Engineer: The target is an endoribonuclease L-PSP/chorismate mutase-like protein from leotiomyceta, possibly just one domain of it: MSSFKLINPPSVHDAWPTYSHVQTTPISPTCTLVTIAGQVGVDAKTKDIPSSHTEQVKLALENLRECLKSVGATPKNLIKLNHYVVNLDPSDTSMSEILLDFMAGHRPPGTLVGVAALAHPKLLYEVEAMAIVQEESTL

The starting binder is an antibody Fv: VH: QVQLVESGGGVVQPGRSLRLSCASSGFTLSLYSMHWVRQPPGKGLEWVAFITLINNEQYYSDSVKGRFTISRDNSKNTVYLQMNSLRAEDTALYYCARSFYNPYLERVMEYWGQGTLVTVSS VL: EIVLTQSPSSLSASVQDRVTITCRASQVIKSDLAWFQQKPGKAPKLLIYADSTLHSGVPSRFRGSGSGTDFTLTISSLQPEDFATYYCQQSTPDSSTFGGGTKVDIK

Structure prediction before any mutation:
């Protein structure tokens, strides 16, 4: 069993006592699996939750970016996304437009489902993710 | 059942100290943020202090900052309020309150005790 | 610091009346607004959190609404047990404030 590493980036809101935001799991000498807890539209300092779905999506993806950054990753390292949307409207394209910009041409597998609620009544969007970080071998 | 029982109130002279206790049961104290709120006789509610769940960060209202200290002992399921340099305006019924478990709601006071009366008079 | 101003400070109403209590914040509330009920000689009881979410066991005649700086607690059909003082509450990361309270007397 390789040493797992748990990371809670200071630029992301506090995780609950029962989990961490990021885990790294070495799977080979040059390849690390990164698992990232669901990210929501919560401001790290003020704990504010924006009222609009669109603003929550943007903030959740910013928090996901901070999680990726904590392990030297970018959105290009993502291998799976799961999106959870309260009151999912299939005709609303706003999440897809923001996601396209965030991904900058990268198109990993994703799941999108509607849910009854998230952990706070004001939360409308949550995204969890997995990534692979591969180091170039030298010598 | 969630229970919060405050104790340690009484009549004291200005400048003296008291320590209030909030005995908790029916939940694991270390998993919750805890608050003290006071109510002067015939007046409204005034927040006093709050201790966070995750980092044990302590916050105080301006009226008590530097004089009061909130703390907890998870092994005894008890929250404390150490009140120093008491003034007449600190006279109030002091409530202990527990937040939701959920850290997104840690500032919402879900359950309250019945309070303990502190009277500061000469 | 955010100041919460409740109005009216008191009111009298008959059983089955619709009662409306307002809470106005000195600044935009970005996190949560909560409402509490306090009966004489009793501890406060949480009614509404996250602006409009009913706490478990609270009758559906209570409704929280509003956003930004203007918030409202409505009792759609006042009952004898609703005689109480009502408080709004907001929090920042390092502090919390309560409104001054609204006393509801039943005629």
């Amino acid at each position: 069993m390789s040493s797992f590493k748990l990371i809670n980036p200071p630029s992301v809101h506090d995780a609950w006592p029962t989990y961490s935001h990021v885990q790294t799991t070495p799977i080979s000498p040059t390849c690390t699996l990164v698992t990232i807890a669901g990210q929501v539209g919560v401001d790290a300092k003020t704990k504010d939750i924006p009222s609009s779905h669109t603003e929550q999506v943007k903030l959740a993806l910013e928090n996901l970016r901070e999680c990726l950054k904590s392990v030297g990753a970018t959105p290009k390292n993502l291998i799976k996304l799961n999106h959870y949307v309260v009151n999912l409207d299939p005709s609303d394209t706003s999440m897809s437009e923001i996601l396209l910009d965030f991904m900058a041409g990268h198109r990993p597998p994703g799941t999108l489902v509607g849910v009854a609620a998230l952990a706070h009544p004001k939360l409308l969007y949550e995204v969890e993710a997995m990534a692979i970080v591969q180091e170039e071998s030298t010598l | 059942q969630v229970q919060l029982v405050e104790s340690g109130g009484g009549v004291v002279q200005p400048g003296r100290s008291l320590r209030l206790s909030c005995a908790s049961s029916g939940f694991t104290l270390s998993l919750y943020s805890m608050h003290w709120v006071r109510q002067p006789p015939g007046k409204g509610l005034e927040w006093v202090a709050f201790i966070t769940l995750i980092n044990n960060e302590q916050y105080y209202s301006d009226s008590v900052k530097g004089r009061f200290t909130i703390s907890r002992d998870n092994s005894k399921n008890t929250v404390y309020l150490q009140m120093n340099s008491l003034r007449a305006e600190d006279t109030a019924l002091y409530y202990c309150a527990r937040s939701f478990y959920n850290p997104y709601l840690e500032r919402v006071m879900e359950y309250w005790g019945q309070g303990t009366l502190v009277t500061v008079s000469s | 610091e955010i100041v919460l101003t409740q109005s009216p400070s008191s009111l009298s109403a008959s059983v089955q009346d619709r009662v409306t209590i307002t809470c106005r914040a000195s600044q935009v509330i970005k996190s949560d607004l909560a409402w509490f009920q306090q009966k004489p000689g009793k501890a406060p009881k949480l009614l509404i959190y996250a602006d409009s979410t009913l706490h478990s066991g609270v009758p559906s005649r209570f409704r929280g609404s509003g956003s930004g700086t203007d918030f409202t607690l409505t009792i759609s059909s006042l009952q004898p047990e609703d005689f109480a003082t009502y408080y709004c509450q907001q929090s920042t990361p390092d502090s919390s404030t309560f409104g001054g309270g609204t006393k509801v007397d039943i005629k």

Where does it sit?

Analyst: It is modelled on target loops around H13 to P17, V40 to D48 and A119 to L123. Calling the heavy chain HC and the light chain LC, and numbering each sequentially, HC CDR-H1 and CDR-H2 meet the first stretch, CDR-H3 reaches all three, and the LC lies against the other two. Every structure here is computed, and every effect reflects a prediction model's rating of the interface, not a measurement.

Engineer: The first step pairs LC S31T with LC D32L in CDR-L1. The S31 backbone hydrogen-bonds to target K122, while D32 hydrogen-bonds to target H120 and forms a salt bridge with K122. What happens?

Analyst: The pair is predicted to be very harmful, and the start remains the running best. No reliable complex emerges. Leucine cannot replace aspartate's polar bonds, a plausible cause, though threonine may contribute.

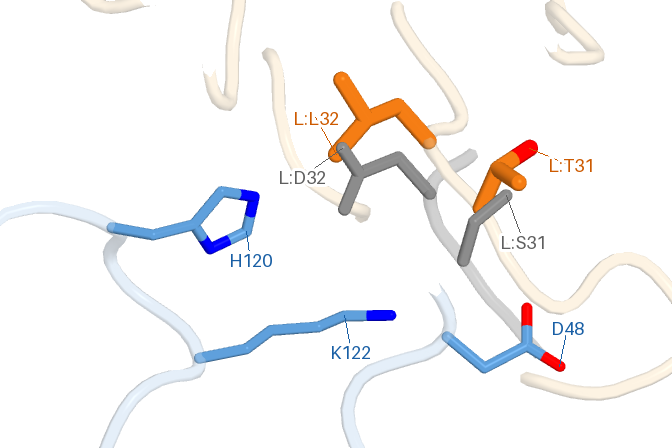
LC D32L and S31T with target D48, H120 and K122, with old side chains gray, new ones orange and target residues blue. The close-ups each come from a single predicted structure, whose polar contacts are dashed; a bond that most other predictions lack is treated as absent in the text.

Engineer: What about LC P93Y in CDR-L3, where proline rests against target T46?

Analyst: It outperforms the start in silico and becomes the running best. Tyrosine touches the same T46. Its broader ring or freer backbone may fit better, but the contacts don't settle why.

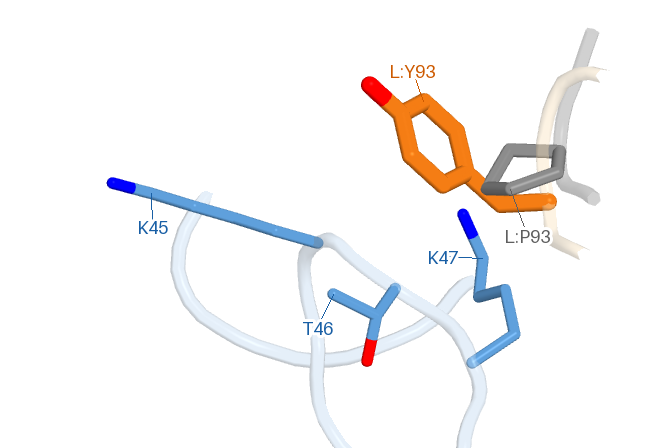
LC P93Y with target K45, T46 and K47.

Engineer: Next come HC L53V in CDR-H2 and LC K30Y in CDR-L1. The leucine touches target P17, and the lysine lies against target D48.

Analyst: Together they are expected to hurt, so neither is kept. Valine reaches target W16 as well as P17, and tyrosine keeps D48 while adding backbone hydrogen bonds to target I49 and K122. However, HC N102 loses W16, HC Y104 loses target H13, and HC E57 comes near the similarly charged target D14. Those shifts, or removing a positive charge beside D48, may outweigh the gains.

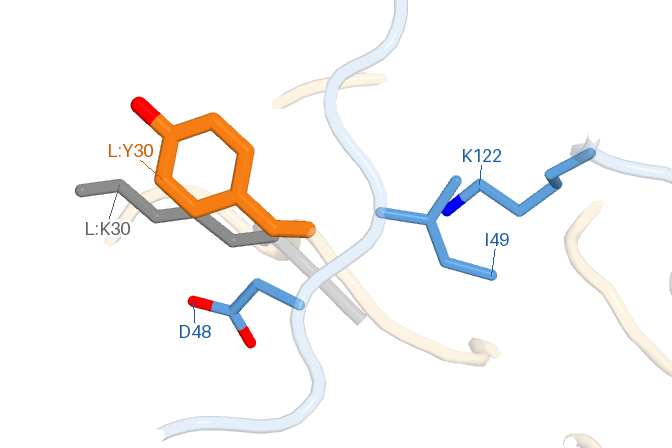
LC K30Y with target D48, I49 and K122.

Engineer: And LC S52D, at a CDR-L2 position with no steady target contact?

Analyst: That is predicted to be harmless, with no real gain, so serine stays. Aspartate finds no lasting partner either, which probably explains the indifference.

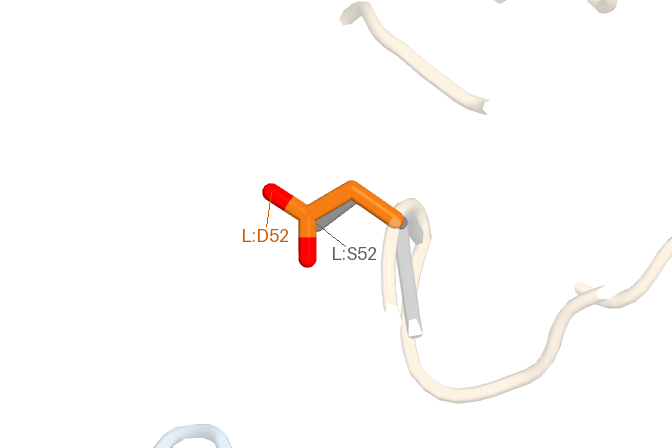
LC S52D, with no target residue close enough to draw.

Engineer: This step combines HC L31N, M34F, L53V and Y101G. L31 in CDR-H1 and L53 both touch target P17, M34 has no steady contact, and Y101 in CDR-H3 leans on target W16.

Analyst: The predicted effect is positive, and all four enter the running best. HC N31 only grazes W16 and P17, F34 stays off the target, V53 contacts both residues, and the G101 backbone hydrogen-bonds to W16. HC I54 and E106 also gain W16, while HC N102 loses it. Removing the bulky tyrosine may let the loops settle around the tryptophan, but no substitution can take the credit alone.

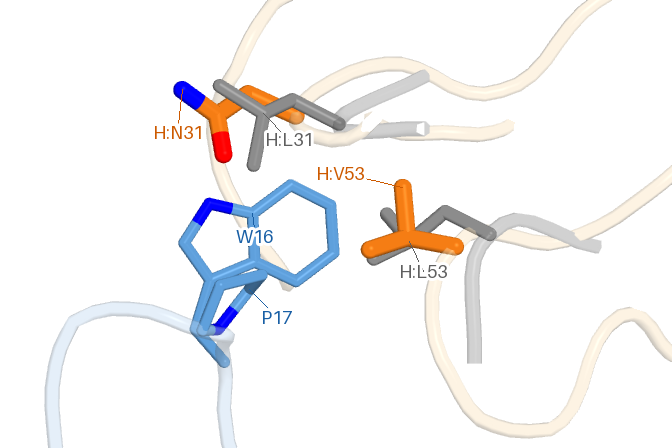
HC L53V and L31N with target W16 and P17.

Engineer: What if HC G101N follows, replacing that glycine whose backbone bonds to target W16?

Analyst: It is expected to help and is carried forward. Asparagine also hydrogen-bonds to W16. A modest polar side chain may preserve that link while making the loop less flexible than glycine does.

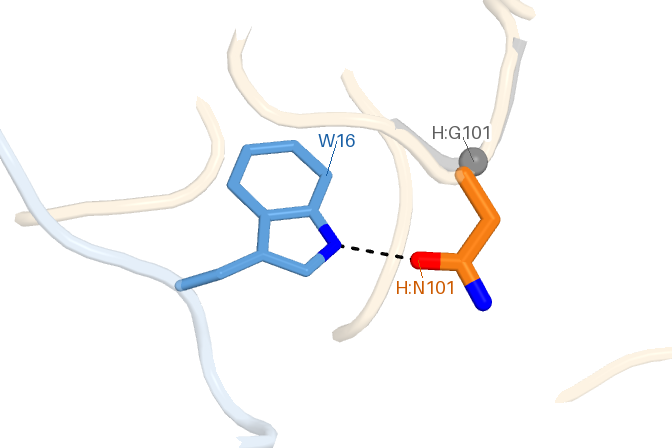
HC G101N with target W16.

Engineer: How does HC T52S fare? That CDR-H2 threonine has no consistent target contact.

Analyst: It underperforms badly in silico, so threonine stays. Serine makes no steady contact either, though HC I54 loses target A15 and HC N101 gains packing against target W16. Those changes hardly explain so large a drop. Perhaps threonine's methyl group supports the loop's shape.

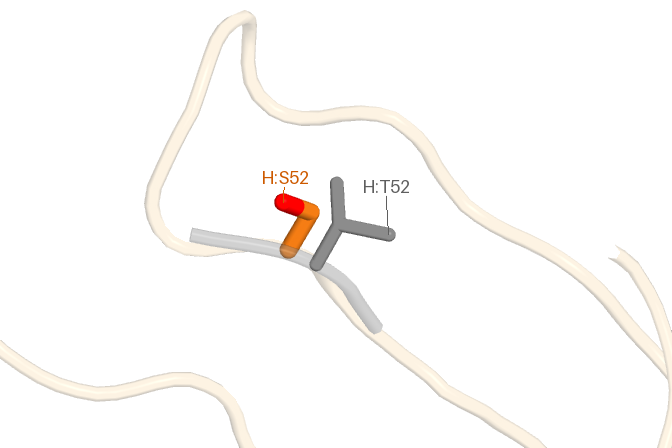
HC T52S, with no target residue near enough to show.

Engineer: Now take HC N101W and E106L with LC T53I and Y93N. HC N101 hydrogen-bonds to target W16 and E106 lies against it, while LC T53 touches target P121 and Y93 touches target T46.

Analyst: The predicted effect is strongly negative, and the set is dropped. The model cannot place the antibody with confidence. Tryptophan might crowd W16, and the favored LC tyrosine is gone, but the blame cannot be divided.

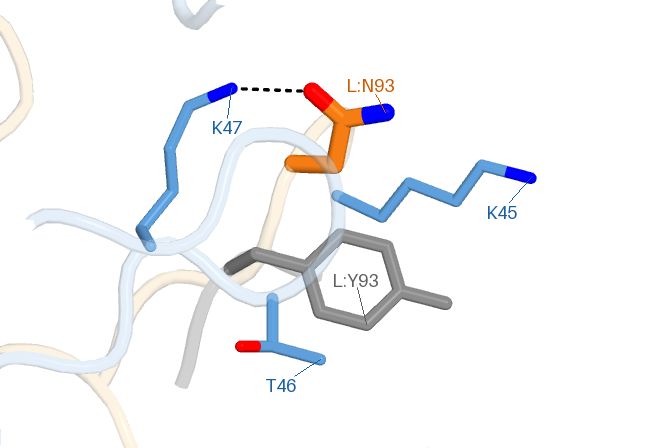
LC Y93N with target K45, T46 and K47.

Engineer: What about HC N55K and E57K in CDR-H2? N55 just brushes target D14, and E57 holds a negative charge close to it.

Analyst: This pair is predicted to be helpful and joins the running best. Both lysines form salt bridges with D14, so attraction probably replaces repulsion. CDR-H3 gains contacts too: the HC P103 backbone hydrogen-bonds to target K47, HC E106 forms a salt bridge with K47, and HC R107 bonds to the target T46 backbone. Each lysine's share is unknown.

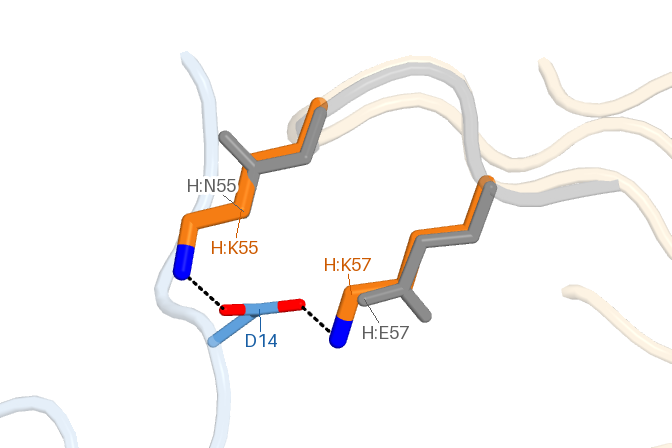
HC E57K and N55K with target D14.

Engineer: Then there are HC K55W and LC D51Y. The lysine has its salt bridge to target D14, and the CDR-L2 aspartate has one to target K122.

Analyst: They are expected to hurt considerably, and the running best stands. Tryptophan hydrogen-bonds to D14 and tyrosine rests against K122, but both salt bridges vanish, as do the new CDR-H3 bonds to target T46 and K47. Aromatic contact seems a poor exchange for complementary charge here.

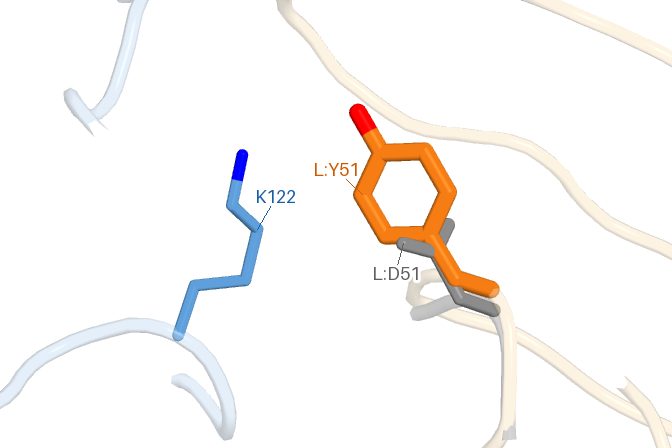
LC D51Y with target K122.

Engineer: Consider HC V53G, N102L and L105D with LC A50I. HC V53 touches target W16 and P17, N102 hydrogen-bonds to the target A119 backbone, L105 sits against target H120, and LC A50 meets target P121.

Analyst: The combination underperforms by a wide margin in silico and is discarded. There is no trustworthy pose to inspect. Lost nonpolar packing, a lost hydrogen bond and crowding at P121 are all possible causes.

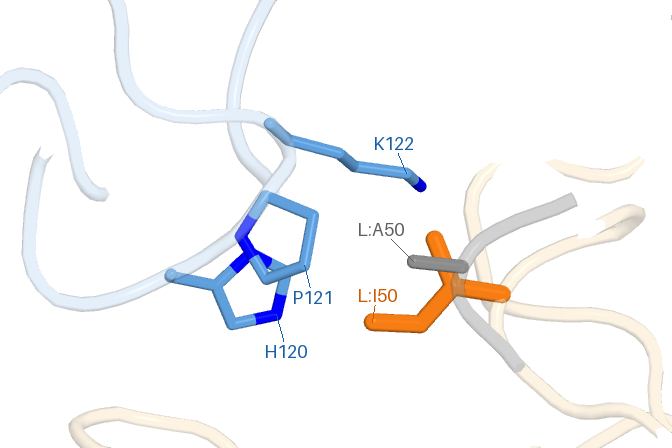
LC A50I with target H120, P121 and K122.

Engineer: What does HC N102S do alone, given asparagine's bond to the target A119 backbone?

Analyst: Its predicted effect is negative, so asparagine is retained. Serine only skims target W16 and A119, and the hydrogen bond disappears. It is polar but probably too short, suggesting that the amide's reach matters.

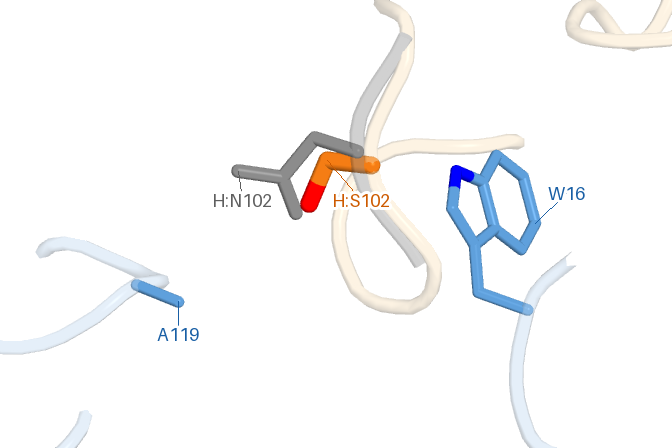
HC N102S with target W16 and A119.

Engineer: Another step brings HC V53W, I54N and N102I with LC D51E. V53 contacts target W16 and P17, I54 runs along target D14 to P17, N102 bonds to target A119, and LC D51 pairs with target K122.

Analyst: That is predicted to be severely harmful, leaving the running best unchanged. No dependable binding arrangement appears. The nonpolar CDR-H2 surface is reshaped and isoleucine lacks asparagine's amide, either of which could matter. Glutamate keeps the charge but cannot be judged separately.

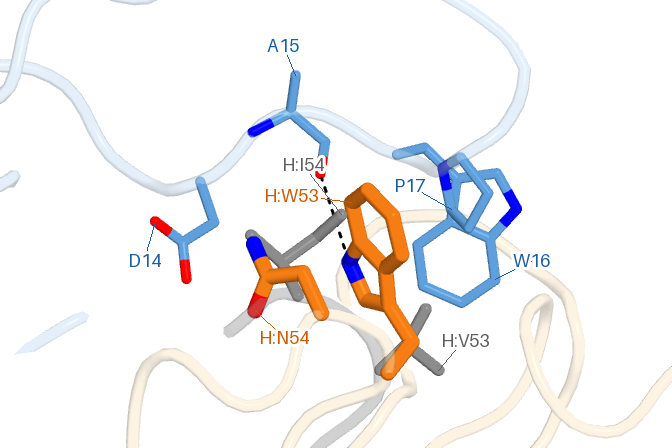
HC V53W and I54N with target D14, A15, W16 and P17.

Engineer: And HC K55Y with N102L, at the salt bridge to target D14 and the hydrogen bond to target A119?

Analyst: The pair is expected to hurt greatly and is not adopted. Tyrosine merely lies against D14, and leucine has only a glancing contact with target W16. HC Y104 gains target H13 and LC A50 gains target K122, but HC I54 loses target A15, and HC P103 and E106 lose their bonds to target K47. Giving up polar anchors is the likely cost.

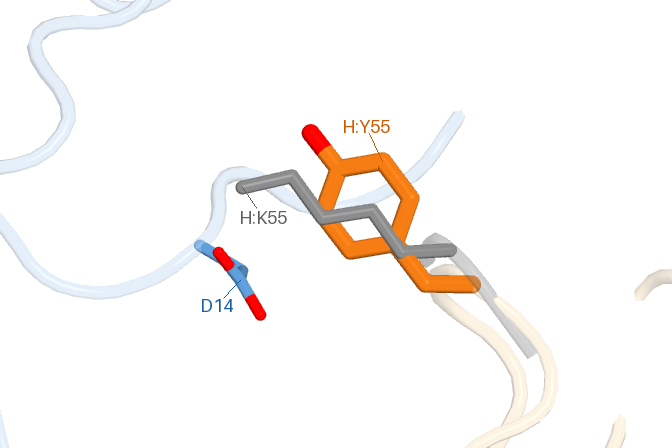
HC K55Y with target D14.

Engineer: Which design comes out on top?

Analyst: The one carrying HC L31N, M34F, L53V, N55K, E57K and Y101N with LC P93Y. It far outperforms the start in silico and has a confidently predicted interface, although real binding is unknown.

Its sequence is: VH: QVQLVESGGGVVQPGRSLRLSCASSGFTLSNYSFHWVRQPPGKGLEWVAFITVIKNKQYYSDSVKGRFTISRDNSKNTVYLQMNSLRAEDTALYYCARSFNNPYLERVMEYWGQGTLVTVSS VL: EIVLTQSPSSLSASVQDRVTITCRASQVIKSDLAWFQQKPGKAPKLLIYADSTLHSGVPSRFRGSGSGTDFTLTISSLQPEDFATYYCQQSTYDSSTFGGGTKVDIK

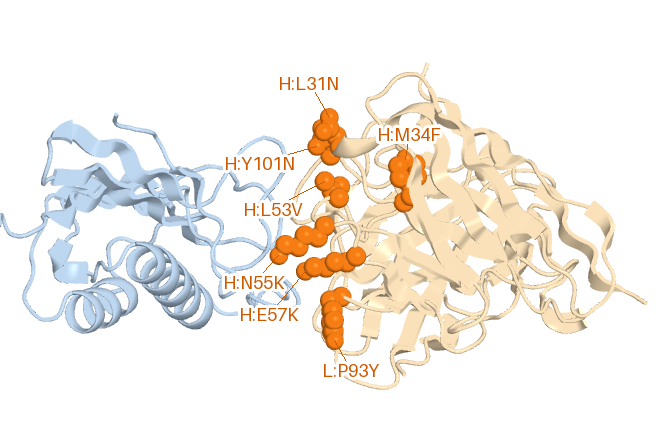
The whole final complex, with the target pale blue, the binder pale orange and side chains that differ from the start as orange spheres.

Engineer: So what does this target want from a binder?

Analyst: The predictions favor complementary charges: lysines at HC 55 and 57 for target D14, aspartates at LC 32 and 51 for target K122, and HC E106 for target K47. They favor asparagine at HC 101 for target W16 and at HC 102 for the target A119 backbone, plus tyrosine at LC 93 against target T46.

The modelled packing comes from HC V53, I54 and P103 around target W16, HC L105 on target H120, and LC Y49, A50 and T53 on target P121. HC Y104, never substituted, spans target V40, V42, A119, H120 and L123.

The predictions argue against shortening HC N102 or trading HC T52 for serine, even though T52 makes no steady contact. They also disfavor swapping salt-bridge partners for aromatic or greasy side chains, though that evidence comes only from combined substitutions.